This antibody Fv was modelled against intracellular protease 1 from Methanomassiliicoccales, where it covered a largely polar surface: an asparagine-rich helix and the loop after it, a loop and an acidic helix near the C-terminus, and a few residues near the N-terminus. All structures and binding outcomes described here were computed, and none was measured.

Target sequence: MDGEARILYLLYDGYAGFELVFVANNLANFNTATVGFGRQPCRSLENLRTVVDMDVEDIDPSKIDLLVIPGGHPSEIVKDPSLGNKVHAFLGKVREIDRRGGKLAAICGGPQWLALAGVLKGRRCTYSLERPGPEFEGAAFTGEYLTVDRNIITAQGQAYAEFAVEMGRQTGVYSREEDAQSDLDWLRDRKRDRC

Starting antibody: VH: EVQLVESGPALVKPTQTLTLTCSFSGFSLSDGKGVYSWIRQPPGKALEWLALINYGPSKTYITYSSSLKTRLTISKDTSKSQVVLTMTNMDPVDTATYYCARPDKRLMITPHDFALWGRGTLVTVSS VL: QPVLTQPPSASGTPGQRVTISCSGSSSNIGSHYVSWYQQVPGTAPKLLIYGNSERPSGVPDRFSGSKSATSASLAISGLQSEDEADYYCAASDKSLGGVLVFGGGTKLTVL

This is the structural model for those sequences.
């Protein structure tokens, strides 16, 4: 039983890798895994091939503390009929994680996955979608760079640094808030700080 | 199997500075990555947490016991797979077994879930 | 007075169920996960429970942890002579700058 990851990164073809890399940097000391629609490698928006550790169908939502969802184009996955069973399974896993109070974090276009699962109803959220579809009915768009509403964390794509620092807050990486702010300053600071 | 081994002097005189080293042994995980902590236990008394160092890829985060923070320094030498604790101005009340501990990445919910412990090293502070 | 308060001792006979309490405040147990450690005299502590109620591999399921409001509890069912040890709860405390605190410990005697 030991060794199962409690923090998952969703990968899908065309996902925005830069939106995950700083999260992964902050969470490197945790047991994490990548999950996808099948176990074949995914190609990021930046053309990096990434190993998928497990299929979304194999997620045990009772074990998941945090699911991190990058941007990309979820509609390209949803419209692929060969992936229909896996998409349906994934949306069910998202709903169960939400019901059990597990954390759901999505950035840029990634909140569309949460909307498709129906977990944004009655929630405040943000995203980087110019024309959100009907799946977002009942969600309150904040326009903030990052929004935390209970167990749901959403961010606009340009807030990748704020998103990564928030994942550190949510998982306990920081002992104090000034440590989180220092990390954000480091990510946004253009000053030379090399040894 | 990953092992933590504490080393340092068994006897220290009052006012001297104690330096303790925690070395990793037993494998290829020579990484300085992760969370390391020092905990002490005076003879017959309760555990007392001293310090924690959390090595992140971009930054290292350090937390000290609030009551002892002016006397403590924790550091990590990733090239030697060692974590070092320094405690200044030792006093006989600091006589204790000092433990190095860390979480197991596979189990970690918080950085303070210490699944792995060294055997401890007794430090006696006496003239 | 320890920030986390445990009874200094507890006892039971083989086969019985024993409960060890850990009382804290909203700044520690009320806001953070609780862990429990077992320490057999002369040995290093061993992680027994983490995340309020999770058991590491190798810890028998007769050990269980729970948390309610600002208190935590360790229960040992089917008590065995090898369970004779000191037991410590632990949690972070936000009023102390996020530092870790241990309870004062409970010496469990198996009669």
């Amino acid at each position: 039983m030991d060794g199962e990851a409690r923090i998952l990164y969703l990968l899908y073809d065309g996902y925005a890798g830069f939106e995950l890399v700083f999260v992964a940097n902050n969470l490197a000391n945790f047991n994490t895994a990548t999950v996808g629609f099948g176990r074949q490698p995914c190609r990021s928006l930046e053309n990096l091939r990434t190993v998928v550790d497990m299929d979304v169908e194999d997620i045990d939502p009772s074990k998941i503390d945090l699911l991190v969802i990058p941007g990309g184009h979820p509609s390209e996955i949803v419209k692929d009929p060969s992936l229909g069973n896996k998409v349906h399974a994934f949306l069910g896993k998202v709903r169960e994680i939400d019901r059990r109070g597990g954390k759901l974090a999505a950035i840029c276009g990634g909140p569309q996955w949460l909307a498709l699962a129906g977990v944004l109803k009655g929630r405040r959220c943000t995203y980087s979608l110019e024309r959100p579809g009907p799946e977002f009915e009942g969600a309150a768009f904040t326009g903030e760079y990052l929004t935390v509403d209970r167990n749901i964390i959403t961010a606009q794509g340009q807030a990748y640094a704020e998103f990564a620092v928030e994942m550190g807050r949510q998982t306990g990486v920081y002992s104090r808030e000034e440590d989180a702010q220092s990390d954000l300053d480091w990510l946004r600071d253009r000053k030379r700080d090399r040894c | 199997e990953v092992q933590l081994v504490e080393s340092g002097p068994a006897l220290v005189k009052p006012t001297q500075t104690l330096t303790l080293t925690c070395s990793f042994s037993g494998f290829s995980l020579s990484d300085g990555k992760g969370v390391y902590s020092w905990i002490r236990q005076p003879p017959g008394k309760a555990l007392e947490w001293l310090a924690l160092i959390n090595y992140g890829p971009s930054k290292t985060y350090i937390t000290y016991s609030s009551s002892l923070k002016t006397r403590l320094t924790i550091s990590k030498d990733t090239s030697k797979s060692q974590v070092v604790l320094t405690m200044t101005n030792m006093d006989p009340v600091d006589t204790a077994t000092y433990y190095c501990a860390r979480p197991d990445k596979r189990l970690m919910i918080t950085p303070h879930d210490f699944a792995l412990w060294g055997r401890g090293t007794l430090v006696t502070v006496s003239s | 007075q320890p920030v986390l308060t445990q009874p200094p001792s507890a006892s039971g006979t083989p086969g019985q169920r024993v409960t060890i309490s850990c009382s804290g405040s909203s700044s520690n147990i009320g806001s953070h996960y609780v862990s429990w450690y077992q320490q057999v005299p002369g040995t290093a502590p061993k992680l027994l429970i983490y995340g309020n109620s999770e058991r590491p591999s190798g810890v028998p399921d007769r050990f269980s942890g729970s948390k309610s409001a600002t208190s935590a509890s360790l229960a040992i069912s089917g008590l065995q002579s090898e369970d004779e040890a000191d037991y410590y709860c632990a949690a972070s405390d936000k009023s102390l700058g996020g530092v870790l605190v241990f309870g004062g410990g409970t010496k469990l005697t198996v009669l």

Residues are numbered sequentially along each chain rather than by an antibody scheme. At the start, heavy-chain CDR-H2 reached the target's Asn25, Asn29, Ser182 and Asp183, while CDR-H3 lay across target residues 28 to 31. Light-chain Glu54 formed a salt bridge with the target's Arg6. Each design was compared with the parent sequence, meaning the best one so far.

## Design 1

The edits were heavy-chain Pro57→Ala + Thr110→Asn and light-chain Leu96→Ser. Pro57, in CDR-H2, rested against the target's Asn25 and Ala28, while the other two made no steady contact.

Carrying these edits, the complex was predicted to be less stable than with the parent sequence, which was kept. No reliable pose emerged to explain why.

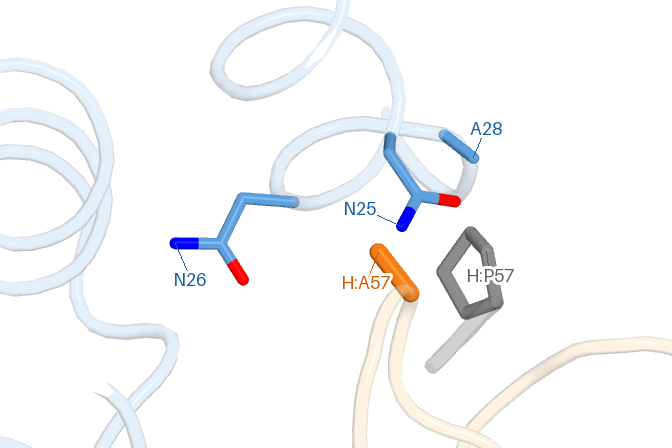
Heavy-chain Pro57→Ala near target Asn25, Asn26 and Ala28, with the old side chain gray, the new one orange and the target blue. Here and below, any dashes link polar atoms that lie close in one sampled model; a bond that most other predictions lack is treated as absent in the text.

## Design 2

This design combined heavy-chain Pro57→Ala + Arg106→Gln + Thr110→Asn + His112→Arg. Pro57 touched the target's Asn25 and Ala28, and Arg106, in CDR-H3, touched its Gly3. Thr110 and His112 had no steady partners.

Relative to the parent sequence, the set was predicted to favor complex formation, and it became the new parent.

The backbone of heavy-chain Ala57 hydrogen-bonded to the target's Asn25, Asn26 and Asp183. Gln106 bonded to the target backbone at Gly3, and Arg112 to the Gly172 backbone and to Ser175, while Asn110 still had no steady contact. Heavy-chain Lys33 gained bonds to the target's Asn25 and Asn29, as Asn54 and Ser58 lost theirs.

Alanine has the backbone NH that proline lacks, and arginine has long reach and several hydrogen-bond donors, so both plausibly suited this polar surface. Yet Ala57 and Asn110 were also in design 1, so their effect could not be judged apart from their companions.

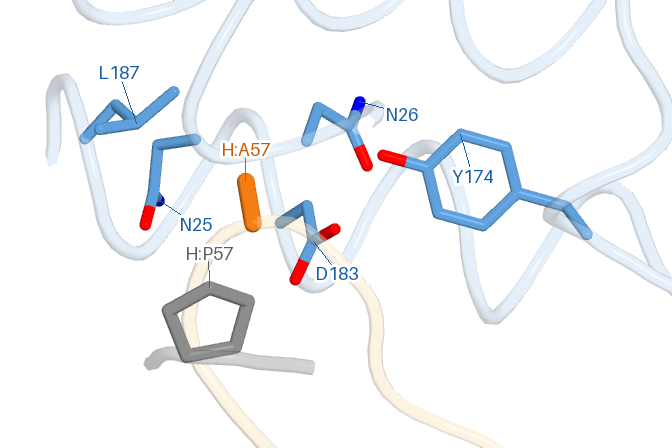
Heavy-chain Pro57→Ala, with the binders superimposed, near target Asn25, Asn26 and Asp183.

## Design 3

Next came heavy-chain Tyr61→Trp + Arg112→Val and light-chain Tyr50→Leu + Gly97→Leu. Tyr61, in CDR-H2, packed against and hydrogen-bonded to the target's Asp179, Ser182 and Asp183, and Arg112 held its Gly172 and Ser175. Light-chain Tyr50 grazed target Arg6, and Gly97 grazed Ser175 and Arg176.

With these edits present, predicted binding fell sharply, and the parent stayed. The pose was uncertain, but losing both tyrosine's hydroxyl and arginine's donors may have undone two polar anchors.

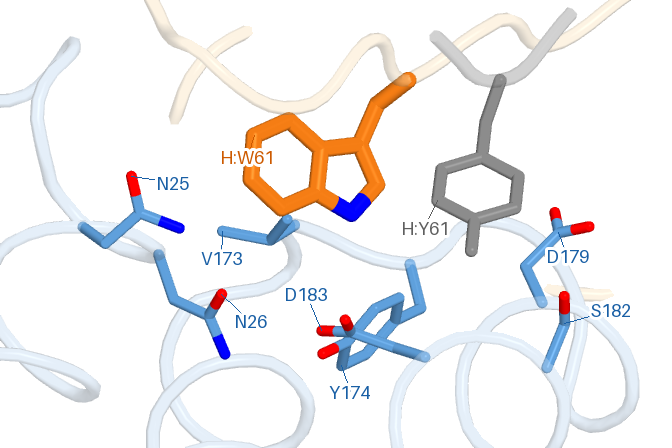
Heavy-chain Tyr61→Trp beside target Asp179, Ser182 and Asp183.

## Design 4

Heavy-chain Ser58→Ala was paired with light-chain Ser57→Thr + Gly98→Tyr. Ser58 hydrogen-bonded to the target's Asp183 and touched its Trp186. Light-chain Ser57 had no steady contact, and Gly98 brushed target Ser175.

The modelled complex appeared far less stable than the parent's, and its pose was unresolved. Alanine gave up a hydroxyl while offering little packing in return, though a bulky tyrosine in CDR-L3 could equally have been responsible.

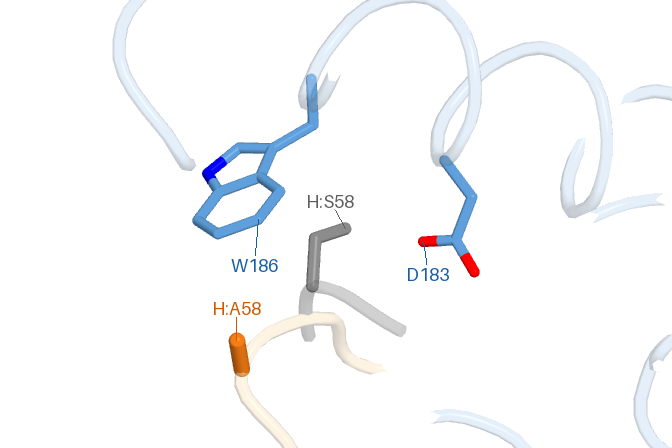
Heavy-chain Ser58→Ala beside target Asp183 and Trp186.

## Design 5

The edits were heavy-chain Asn54→Asp + Arg112→Ser and light-chain Ser57→Pro + Gly97→Ile. Asn54 bonded to the target backbone at Val173, and Arg112 to the same loop. Light-chain Ser57 lacked a steady partner, and Gly97 only skimmed that loop.

Relative to the parent sequence, these edits were predicted to strongly disfavor complex formation. No dependable pose was found. Aspartate lacks asparagine's side-chain donor and serine lacks arginine's reach, so the hold on the loop may have weakened.

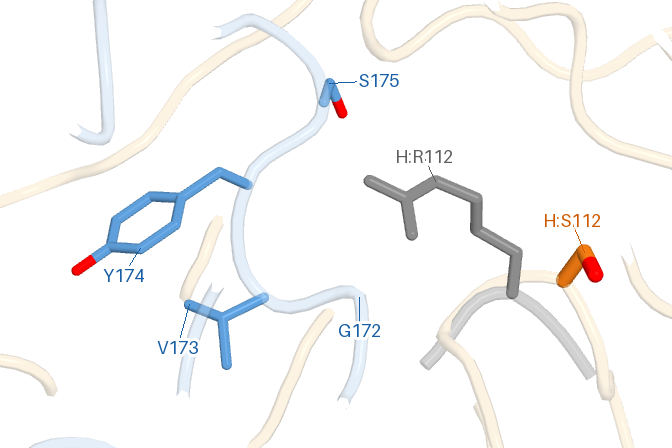
Heavy-chain Arg112→Ser, superimposed on the parent pose, beside target Gly172 to Ser175.

## Design 6

This design carried heavy-chain Gly34→Ser + Gly56→Arg + Gln106→Glu. Gly34 lightly touched the target's Asn29, and Gly56 its Asn26, Val173 and Asp183. Gln106 lay against target Asp2 and bonded to the Gly3 backbone.

In their presence, computed binding was greatly diminished, with no trustworthy pose. Glutamate may have been repelled by the target's Asp2, and the glycine sites may have lacked room for side chains.

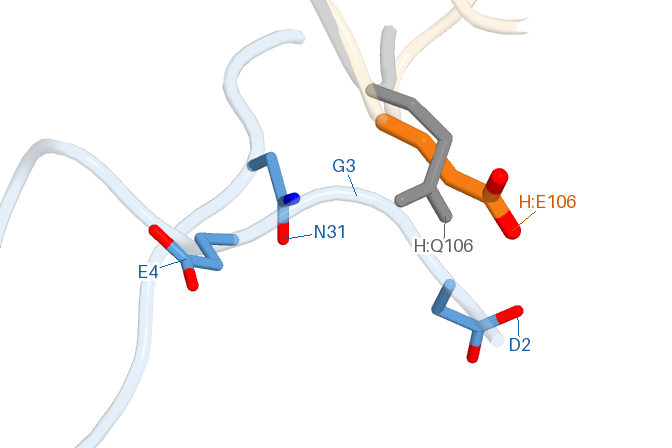
Heavy-chain Gln106→Glu near target Asp2, Gly3 and Glu4.

## Design 7

Here the edits were heavy-chain Ala57→Pro + Gln106→Glu + Arg112→His and light-chain Gly97→Asp. Ala57 bonded to the target's Asn25, Asn26 and Asp183, Gln106 to its Gly3, and Arg112 to its Gly172 and Ser175. Gly97 made only glancing contact.

Carrying them, the complex was predicted to be much less stable than the parent's. The model could not place the antibody with confidence. Two edits restored starting residues, probably sacrificing hydrogen bonds gained in design 2.

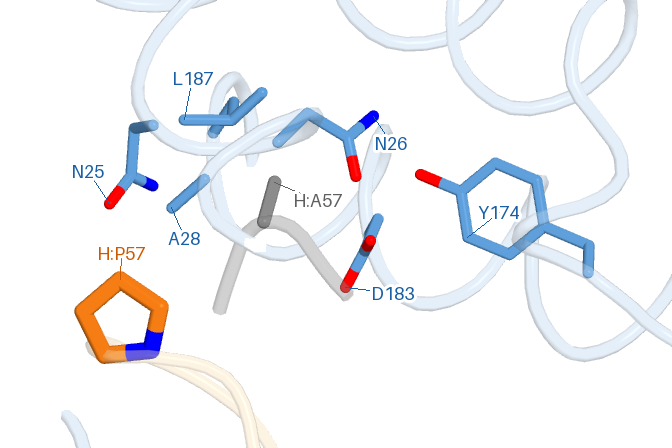
Heavy-chain Ala57→Pro, overlaid on the parent pose, near target Asn25, Asn26 and Asp183.

## Design 8

Heavy-chain Gln106→Ser + Asn110→Thr came with light-chain Gly98→Leu. Only Gln106 had steady contacts, with the target's Asp2 and Gly3, while Gly98 grazed its Ser175.

Against the parent sequence, the trio was predicted to make complex formation far less favorable, and the pose was unclear. Serine may have been too short to replace glutamine, but the modest contacts at stake did not explain so large a drop.

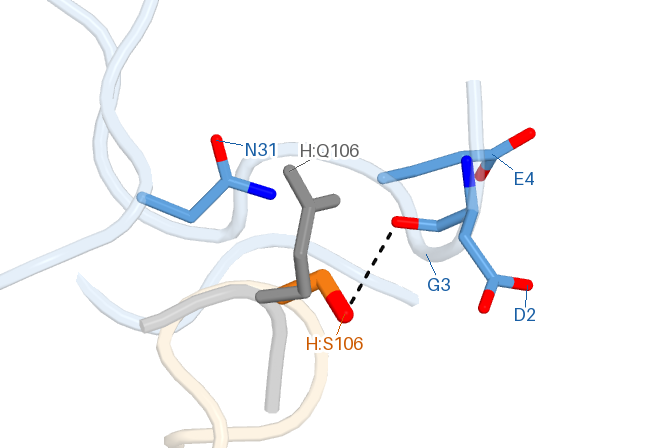
Heavy-chain Gln106→Ser near target Asp2, Gly3 and Asn31.

## Design 9

The edits were heavy-chain Tyr61→Arg + Ile109→Ser + Arg112→Gly. Tyr61 gripped the target's acidic helix, Ile109 packed against its Arg6 and Asp65, and Arg112 bonded to its Gly172 and Ser175.

With these in place, predicted binding was much weaker, and no pose was convincing. Arginine might seem a natural partner for the target's Asp179 and Asp183, but any attraction apparently failed to offset the loss of three contacting side chains.

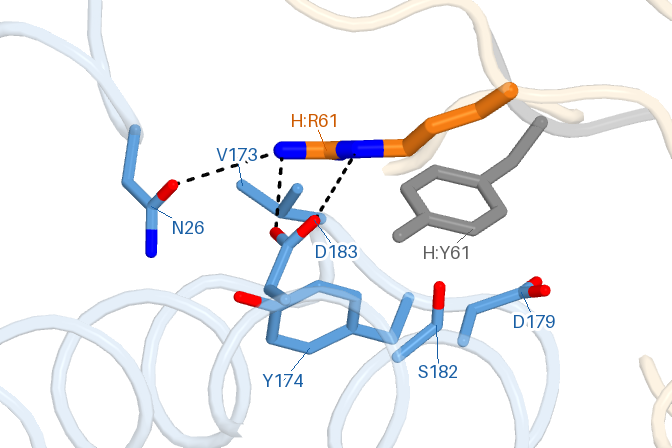
Heavy-chain Tyr61→Arg beside target Asp179, Ser182 and Asp183.

## Design 10

This design joined heavy-chain Ala57→Pro + Gln106→Glu to light-chain Gly98→Glu. Ala57 bonded through its backbone to the target's Asn25, Asn26 and Asp183. Gln106 touched target Asp2 and Gly3, and Gly98 skimmed Ser175.

The computed complex appeared far less stable than the parent's and had no well-defined pose. Unlike design 7, this one kept heavy-chain Arg112, which seemingly could not compensate for the proline and added negative charge.

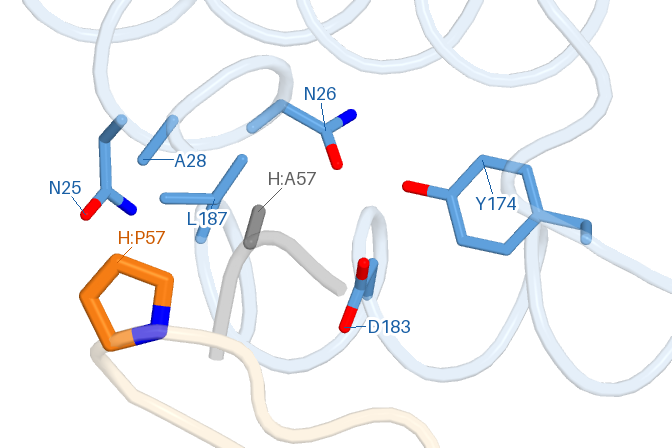
Heavy-chain Ala57→Pro, laid over the parent pose, near target Asn25, Asn26 and Asp183.

## Design 11

The edits were heavy-chain Ser58→Phe + Pro103→Ile and light-chain Leu100→Met. Ser58 bonded to the target's Asp183 and touched its Trp186. The other two made no steady contact.

Relative to the parent sequence, these edits were predicted to strongly favor complex formation, and the design became the new parent.

Heavy-chain Phe58 nestled among the target's Phe22, Asn25, Asn26, Ala164, Asp183, Trp186 and Leu187, with backbone bonds to Asn26 and Asp183. Ile103 packed against target Asn29, while light-chain Met100 had no steady partner. Heavy-chain Lys59 gained contacts with target Asp183 and Trp186, and Ala57 lost its bonds to Asn25 and Asn26.

The likeliest explanation was that the aromatic ring filled a partly hydrophobic pocket that serine, or the alanine of design 4, was too small to occupy. The edit was never tested alone, however.

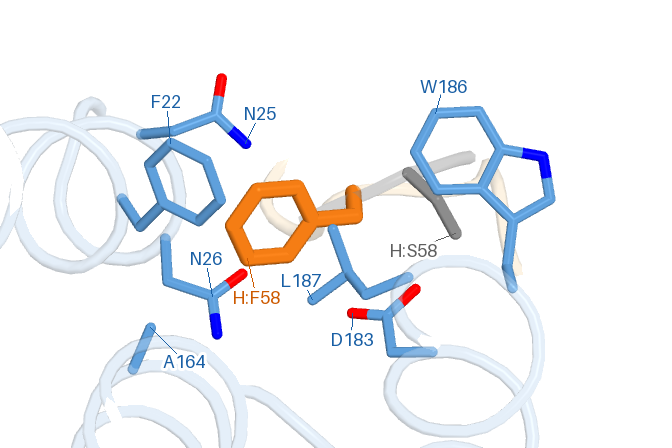
Heavy-chain Ser58→Phe among target Phe22, Ala164, Trp186 and Leu187.

## Design 12

Heavy-chain Lys59→Ala + Tyr61→Glu + Gln106→Glu came with light-chain Gly98→Asn. Lys59 and Tyr61 both bonded to the target's Ser182 and Asp183. Gln106 now only grazed the target, as did Gly98.

In their presence, binding was predicted to be greatly diminished, so design 11 remained the parent. The pose was uncertain, but removing a lysine and placing glutamate beside target aspartates probably created a charge mismatch.

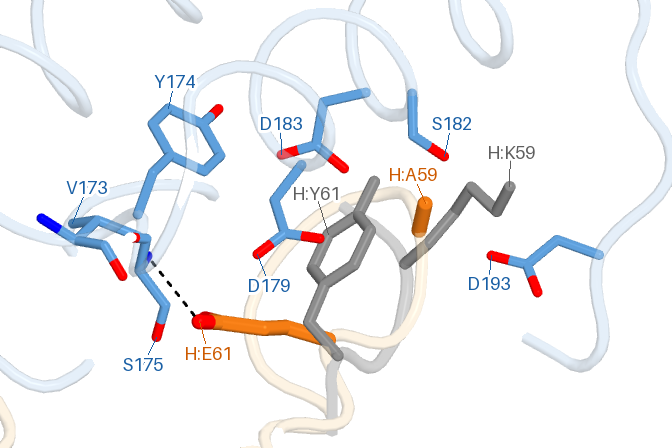
Heavy-chain Tyr61→Glu + Lys59→Ala near target Asp179, Ser182 and Asp183.

## Design 13

The edits were heavy-chain Lys33→Thr + Ile109→Trp + Arg112→Leu and light-chain Gly97→Gln. Lys33, in CDR-H1, bonded to the target's Asn25 and Asn29, Ile109 rested on its Arg6, and Arg112 bonded to its Gly172, Tyr174 and Ser175. Gly97 brushed the same loop.

Carrying this set, the modelled complex appeared much less stable, with no reliable pose. Two long hydrogen-bond donors were gone, and tryptophan may have been too bulky for isoleucine's place.

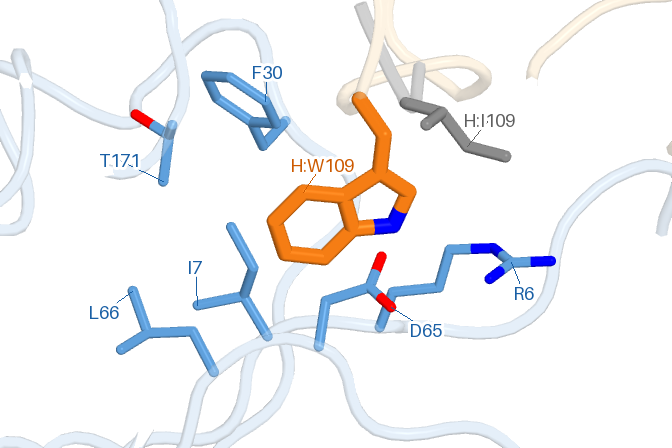
Heavy-chain Ile109→Trp, superimposed on the parent pose, near target Arg6, Phe30 and Asp65.

## Design 14

This design combined heavy-chain Lys105→Ser + Met108→Phe with light-chain Ser57→Glu + Gly98→Leu. Lys105 bonded to the target's Ala28 backbone and lay along Asn29 to Asn31, while Met108 covered its Asn29 and Phe30. Light-chain Ser57 now bonded to target Asp2, and Gly98 grazed Ser175.

Compared with the parent sequence, the edits were predicted to heavily disfavor complex formation. Without a firm pose, lost CDR-H3 packing and repulsion from the target's Asp2 were only plausible causes.

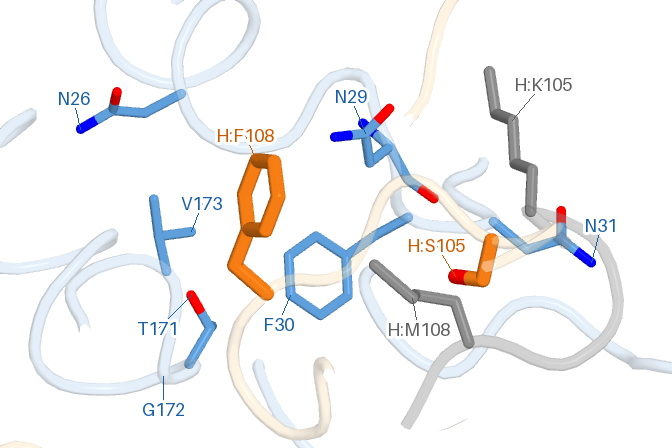
Heavy-chain Lys105→Ser + Met108→Phe, overlaid on the parent pose, near target Asn29, Phe30 and Asn31.

## Design 15

The edits were heavy-chain Leu29→Arg + Gly56→Ser + Met108→Arg. Leu29 had no steady target contact, Gly56 skimmed the target's Asn25, Asn26, Asn29 and Val173, and Met108 packed against its Asn29 and Phe30.

With these present, predicted binding dropped steeply and the pose was unresolved. Arginine may have been a poor substitute for methionine against the target's Phe30, though either other edit could have contributed.

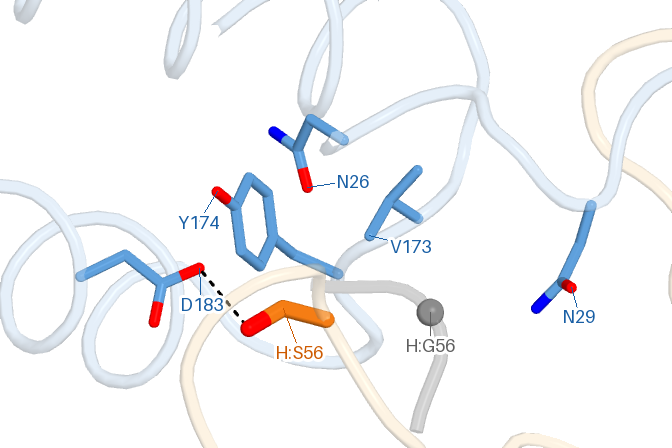
Heavy-chain Gly56→Ser near target Asn26, Asn29 and Val173.

## Design 16

Here the edits were heavy-chain Gly34→Pro + Gly56→Leu + Phe58→Val + Tyr61→Phe. Gly34 made a backbone bond to the target's Asn29, with Gly56 nearby. Phe58 filled the pocket by target Trp186, and Tyr61 bonded to the acidic helix.

The resulting complex was computed to be far less stable than the parent's, and no pose was dependable. Valine probably underfilled the pocket, while proline removed a backbone NH and phenylalanine a hydroxyl.

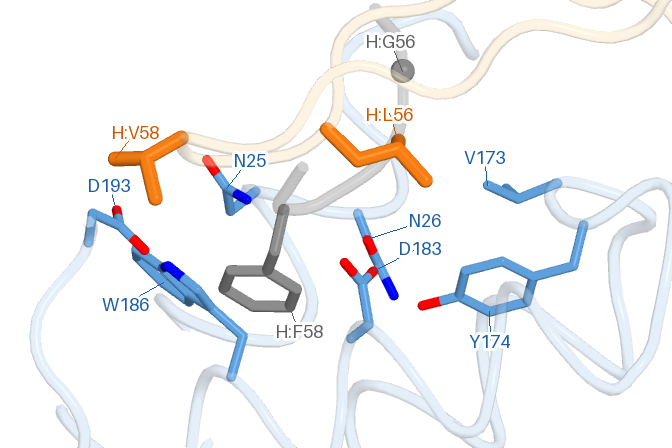
Heavy-chain Phe58→Val + Gly56→Leu, laid over the parent pose, near target Asn26, Asp183 and Trp186.

## Design 17

Heavy-chain Leu29→Arg + Gly56→Ser were joined by light-chain Val99→Pro. Only Gly56 touched the target, and lightly, around its Asn26 and Val173.

Relative to the parent sequence, these edits were predicted to strongly disfavor complex formation, again without a clear pose. Direct contacts did not explain this. Design 15 shared both heavy-chain edits, hinting that Leu29 or Gly56 maintained loop shape.

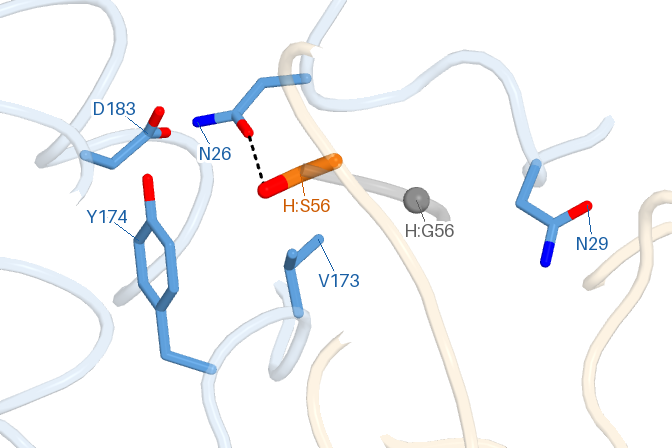
Heavy-chain Gly56→Ser beside target Asn26, Val173 and Tyr174.

## What the predictions favor

The best overall was design 11, predicted to bind far better than the starting antibody, although confidence in its interface was only moderate. It carried heavy-chain Pro57→Ala + Ser58→Phe + Pro103→Ile + Arg106→Gln + Thr110→Asn + His112→Arg and light-chain Leu100→Met.

Final antibody: VH: EVQLVESGPALVKPTQTLTLTCSFSGFSLSDGKGVYSWIRQPPGKALEWLALINYGAFKTYITYSSSLKTRLTISKDTSKSQVVLTMTNMDPVDTATYYCARIDKQLMINPRDFALWGRGTLVTVSS VL: QPVLTQPPSASGTPGQRVTISCSGSSSNIGSHYVSWYQQVPGTAPKLLIYGNSERPSGVPDRFSGSKSATSASLAISGLQSEDEADYYCAASDKSLGGVMVFGGGTKLTVL

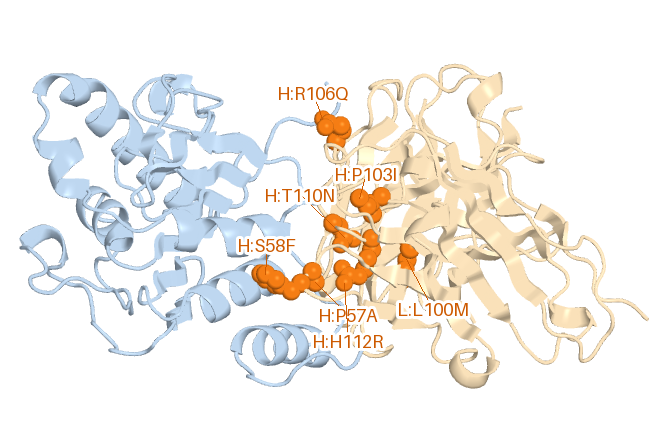
The final complex, with the target pale blue, the antibody pale orange and side chains that differ from the start as orange spheres.

Because edits always came in groups, each single-position preference is an inference. The predictions favored an aromatic side chain at heavy-chain 58, filling the pocket by the target's Phe22, Trp186 and Leu187, with hydrogen bonds all around it. Heavy-chain Lys59 and Tyr61 served the target's acidic helix, Asn54 and Arg112 its 172 to 175 loop, and Lys33 and Lys105 its Asn25 to Asn31 stretch. Nonpolar heavy-chain Ile103, Met108 and Ile109 packed against target Asn29, Phe30 and Arg6, while light-chain Glu54 paired with that arginine.

The predictions argued against adding acidic residues near the target's Asp2, Asp179 or Asp183, removing the hydrogen-bonding groups of heavy-chain Tyr61 and Arg112, or returning proline to heavy-chain 57. They also favored keeping glycine at heavy-chain 34 and 56 and light-chain 97 and 98, since every design that replaced one was predicted to bind far worse.